# Mutations in a minibinder modeled against ComGF

The starting design was a helical minibinder of 93 residues, set against competence protein ComGF from Facklamia.

Target sequence: MNKNRLENHKWQTKLNEALIYQVVFEDEVAFFQLNEENFLEKAQQNLKPTSLEVSDLLTEHKEQLNFTARYHIEGNHINLIQSIHTAKQYEISFEGPKVTLISADGSEIVLERVKR

Starting design: SLKEILEIFREKMEEFIEFIREAKSKGKNEEAKKLKKEFKSAVFEFILLIFEYEDLIKRGQEVDSEEVEERIKELIERLLELEEELVEIIEEQ

The binder's first helix ran along the target's N46 and L47 and the adjoining loop at T50 and S51. Its second helix laid V43, F44, F46, I47, L48 and F51 on a largely nonpolar surface that included the target's F39, A43, L47, L57 and L65. All structures and effects on binding were computed, and none was tested experimentally. Each round mutated the best design so far, called the template, and was compared with it.

## Round 1: F51→W

Consider F51→W, which was predicted to worsen binding greatly. In the second helix, phenylalanine had rested against the target's A18, F39, K42 and A43. Tryptophan yielded no reliable binding geometry, perhaps because its larger ring fitted poorly.

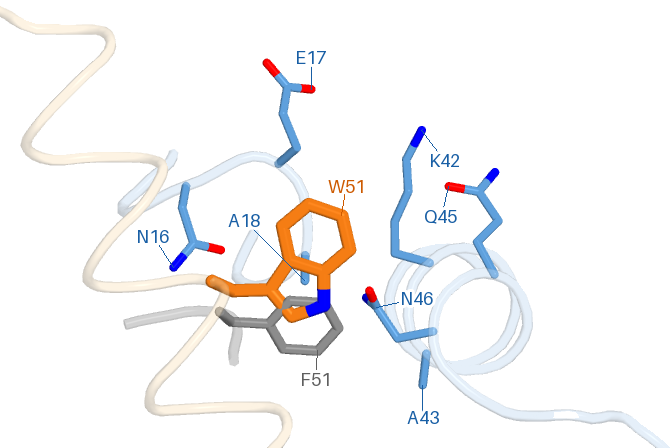
F51→W near the target's A18, K42 and A43, with the old side chain gray, the new one orange and target residues blue. Here and below, any dashes link polar atoms that lie close in one sampled model; some don't hold up in repeat predictions, and the text doesn't count them.

## Round 2: R21→S

With R21→S, predicted binding came out about equal to the template's. The short serine lost the first-helix arginine's hydrogen bond to the target's S51, so that bond apparently contributed little. R21 was retained.

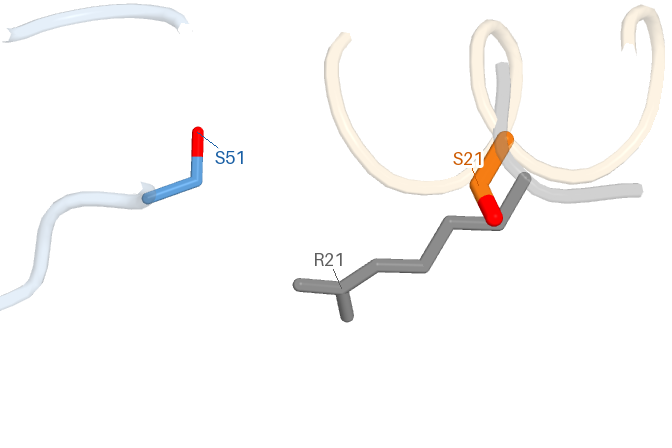
R21→S beside the target's S51.

## Round 3: E7→Q/M13→V

Relative to the template, E7→Q/M13→V strengthened the modeled association. Position 7 had no stable target contact before or after, while position 13, also in the first helix, exchanged the target's L47 for T50. The binder's R10 gained contact with T50 as well. Neither mutation could be credited alone, and both were carried forward.

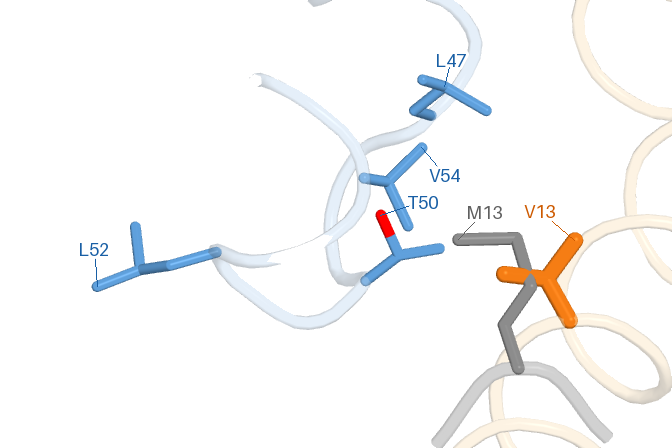
M13→V among the target's L47, T50 and L52.

## Round 4: E14→T/K40→E

The outcome of E14→T/K40→E was a predicted loss of binding. In the first helix, threonine gave up glutamate's contact with the target's T50 and hydrogen bond to the S51 backbone, merely grazing K48. In the second, position 40 still touched the target's L57, but its salt bridge with E60 became a pairing of like charges. Either change could have been responsible.

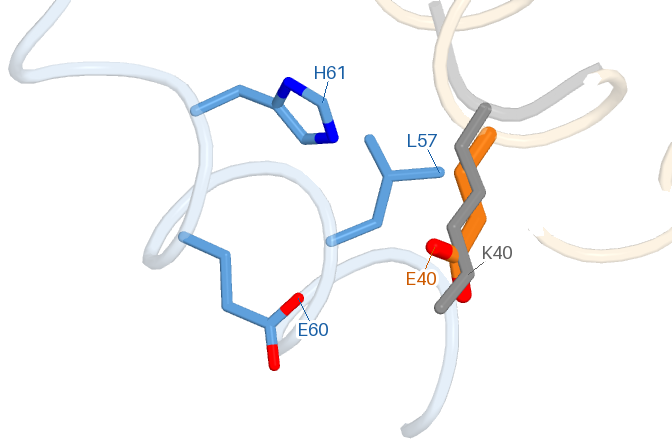
K40→E near the target's L57, E60 and H61.

## Round 5: L6→S

L6→S likely made a poorer binder than the template, according to the prediction. Leucine had only brushed the target's N46, and serine made no lasting contact. So small a difference explained little, although serine may have supported the first helix less well.

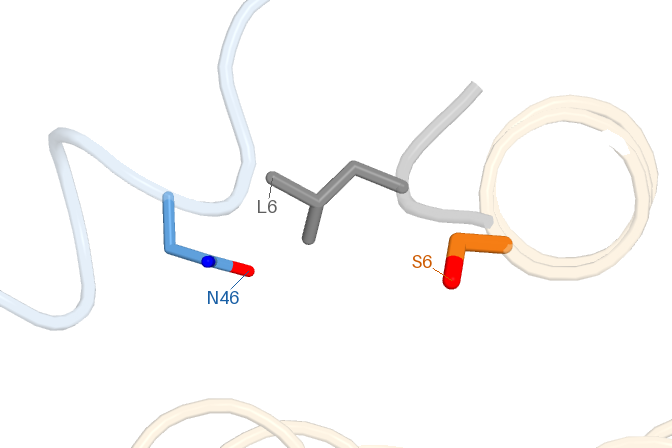
L6→S near the target's N46.

## Round 6: F9→Y

Consider F9→Y, which was expected to leave binding essentially alone. Both rings lay against the target's L47 from the first helix, suggesting that the added hydroxyl was tolerated without benefit. F9 stayed.

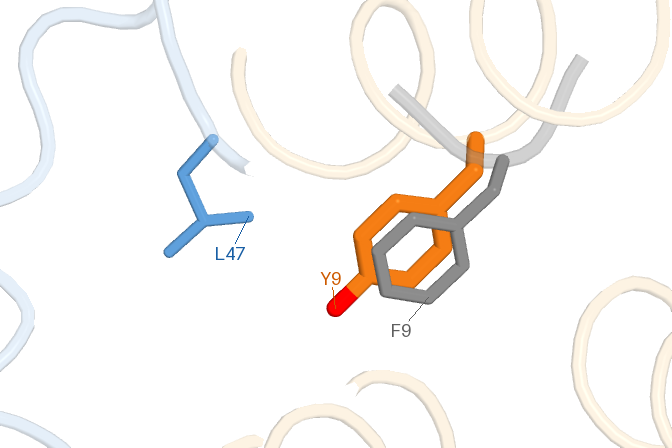
F9→Y beside the target's L47.

## Round 7: E14→R

With E14→R, computed binding came out far weaker than the template's. Glutamate had engaged the target's T50 and S51 backbone, whereas arginine gave no dependable arrangement of the complex. A long, positive side chain may have been a poor match for this loop.

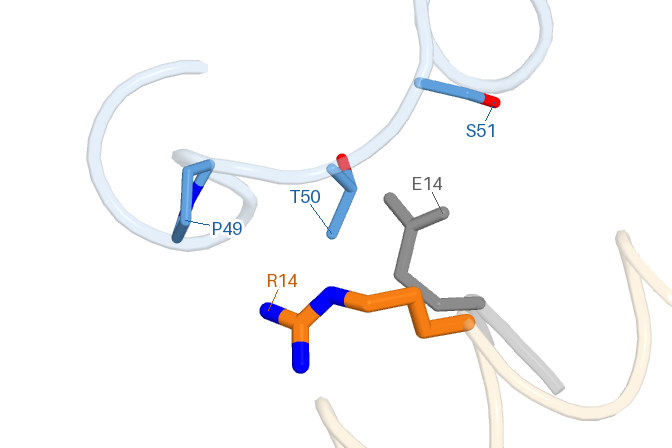
E14→R overlaid on the template's pose, near the target's P49, T50 and S51.

## Round 8: V13→A

Relative to the template, V13→A weakened the predicted association. Alanine lost valine's contact with the target's T50, presumably because a methyl group could not reach it.

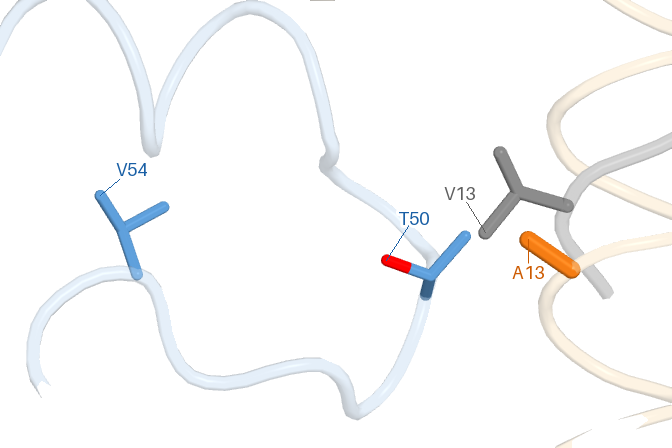
V13→A near the target's T50 and V54.

## Round 9: R10→E

The outcome of R10→E was a loss of modeled binding. From the first helix, arginine had hydrogen-bonded to the backbone of the target's N46 and K48. Glutamate kept only the contact with T50, consistent with its inability to donate hydrogen bonds to backbone carbonyls.

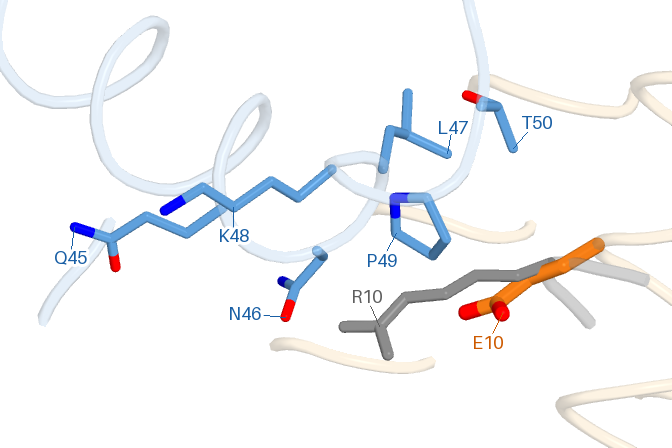
R10→E beside the target's N46, K48 and T50.

## Round 10: L48→Q

L48→Q was predicted to make a much poorer binder. The second-helix leucine had nestled against the target's F39 and L65, and glutamine left the complex without a trustworthy pose. Burying a polar amide against this nonpolar patch was probably costly.

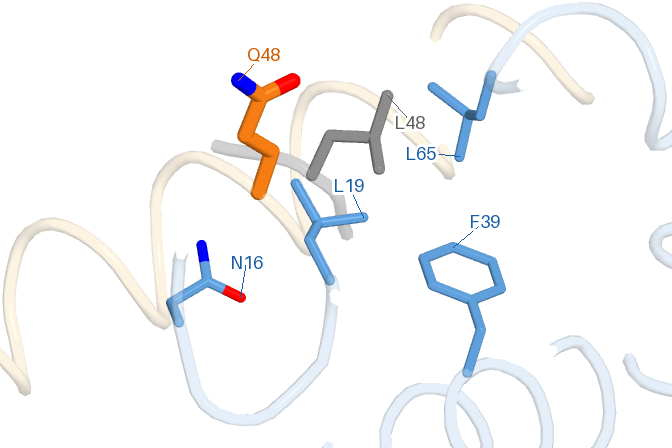
L48→Q among the target's L19, F39 and L65.

## Round 11: I47→L

Consider I47→L, which improved predicted binding and entered the template. Both isomers touched the target's A43 and L47, but along the same helix the binder's V43 now reached the target's L52, and F51 reached the target's F39. Leucine's different branching may have let the helix settle more closely.

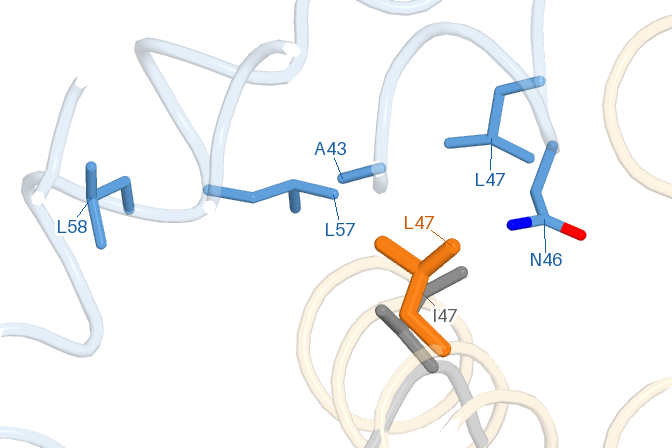
I47→L against the target's A43, N46 and L47.

## Round 12: E14→Q

With E14→Q, modeled binding came out stronger, and the mutation was kept. Glutamate in this template hydrogen-bonded to both the backbone and side chain of the target's S51. Glutamine did the same and also lay against T50, while the binder's R10 gained a hydrogen bond to the target's N46. A neutral amide of similar length, able to donate as well as accept, plausibly suited the loop better.

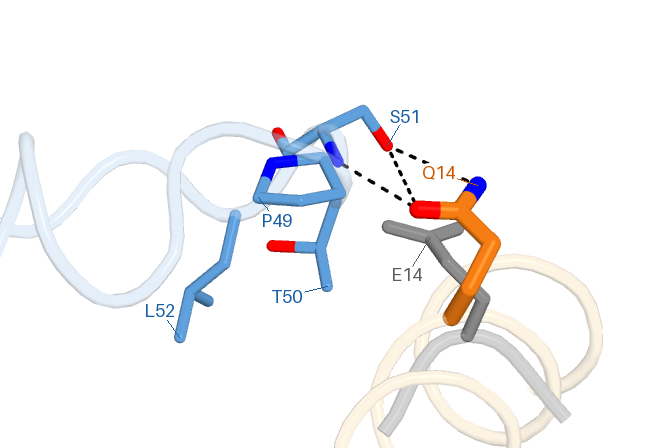
E14→Q beside the target's T50 and S51.

## Round 13: F51→W

Relative to the updated template, F51→W weakened the computed association. Tryptophan kept the contacts with the target's A18, F39 and K42 and added A43. However, the binder's R10 lost a hydrogen bond to the target's N46, and F46 left the target's L47, suggesting that the extra bulk disturbed the wider interface.

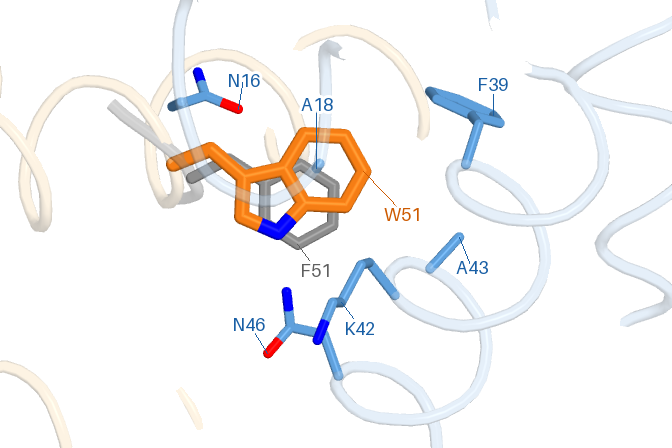
F51→W among the target's A18, F39, K42 and A43.

## Round 14: I17→M

The outcome of I17→M was a predicted loss of binding. The first-helix isoleucine had sat against the target's L52, whereas methionine only skimmed S51 and L52. The more rigid, branched side chain seemed the better fit.

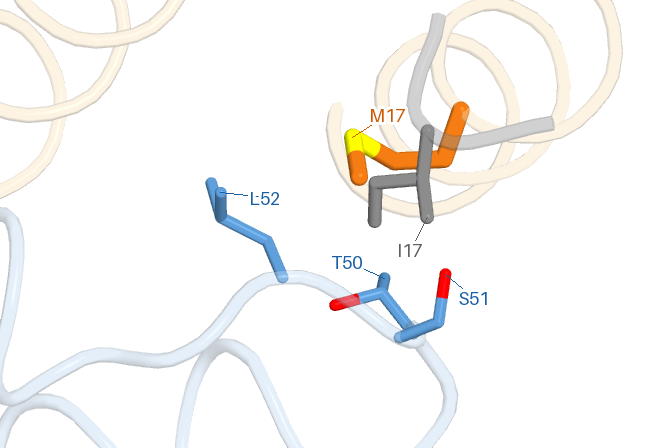
I17→M near the target's S51 and L52.

## Round 15: I72→M

I72→M likely made a poorer binder, by the computed estimate. Neither residue made a stable target contact from the third helix. Contacts elsewhere shifted in both directions without clearly explaining the result, and altered packing within the binder was one possibility.

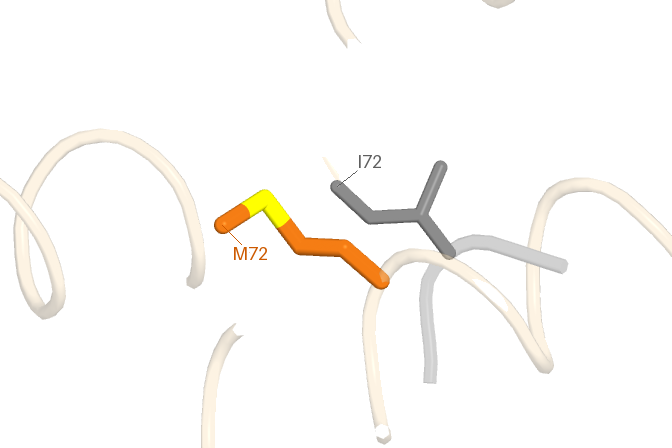
I72→M, with no target residue close enough to be drawn.

## Round 16: F51→Y

Consider F51→Y, which was predicted to worsen binding greatly. Tyrosine preserved the contacts with the target's A18, F39 and K42 and added a hydrogen bond to the A43 backbone. Yet the binder's L48 lost the target's L19, and R59 lost its hydrogen bond to the target's L15 backbone. As with tryptophan, enlarging the side chain appeared to unsettle contacts elsewhere.

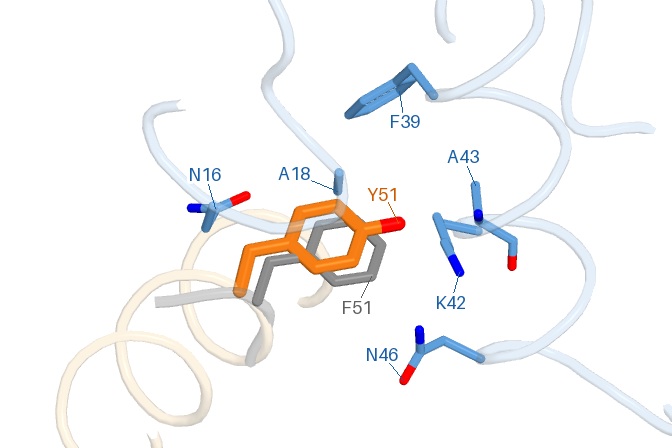
F51→Y among the target's A18, F39, K42 and A43.

## Round 17: S41→D

With S41→D, predicted binding came out about equal to the template's. The second-helix serine had scarcely reached the target's H61. Aspartate hydrogen-bonded to it but brought negative charge close to the target's E60, and these effects may have canceled. S41 remained.

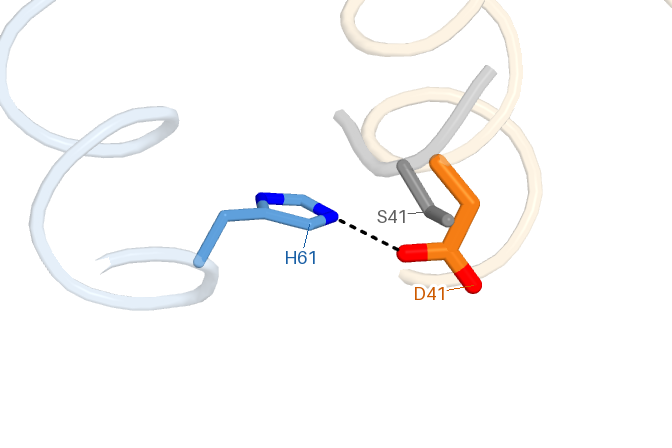
S41→D beside the target's H61.

## The final design and the target's preferences

The best design carried E7→Q/M13→V/E14→Q/I47→L. It was predicted to bind far better than the starting design, with a confidently modeled interface.

Final design: SLKEILQIFREKVQEFIEFIREAKSKGKNEEAKKLKKEFKSAVFEFLLLIFEYEDLIKRGQEVDSEEVEERIKELIERLLELEEELVEIIEEQ

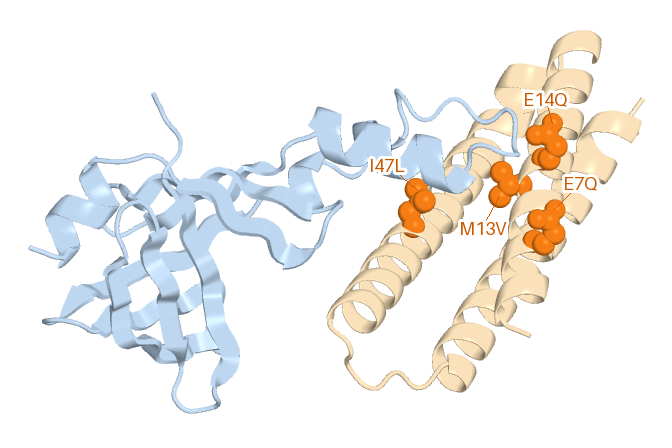
The final complex, with the target pale blue, the binder pale orange and side chains that differ from the start as orange spheres.

The predictions favored a closely fitted nonpolar face on the binder's second helix. Leucine at 47 covered the target's A43 and L47, leucine at 48 met L19 and F39, and phenylalanine at 51 met A18, F39 and K42. The binder's V43, F44 and F46 completed this face but were never varied.

On the first helix, the predictions favored arginine at 10 and glutamine at 14 for hydrogen bonds to the target's N46 and S51, with branched nonpolar V13 and I17 against the loop at T50 and L52. Positions 9, 21 and 41 tolerated the substitutions tried.

The models argued against tryptophan or tyrosine at 51, polar glutamine at 48, glutamate at 10, arginine at 14, alanine at 13 and methionine at 17. Acidic residues near the target's E60 brought no predicted gain, and the binder's L6 and I72 were better retained despite making little or no contact with the target.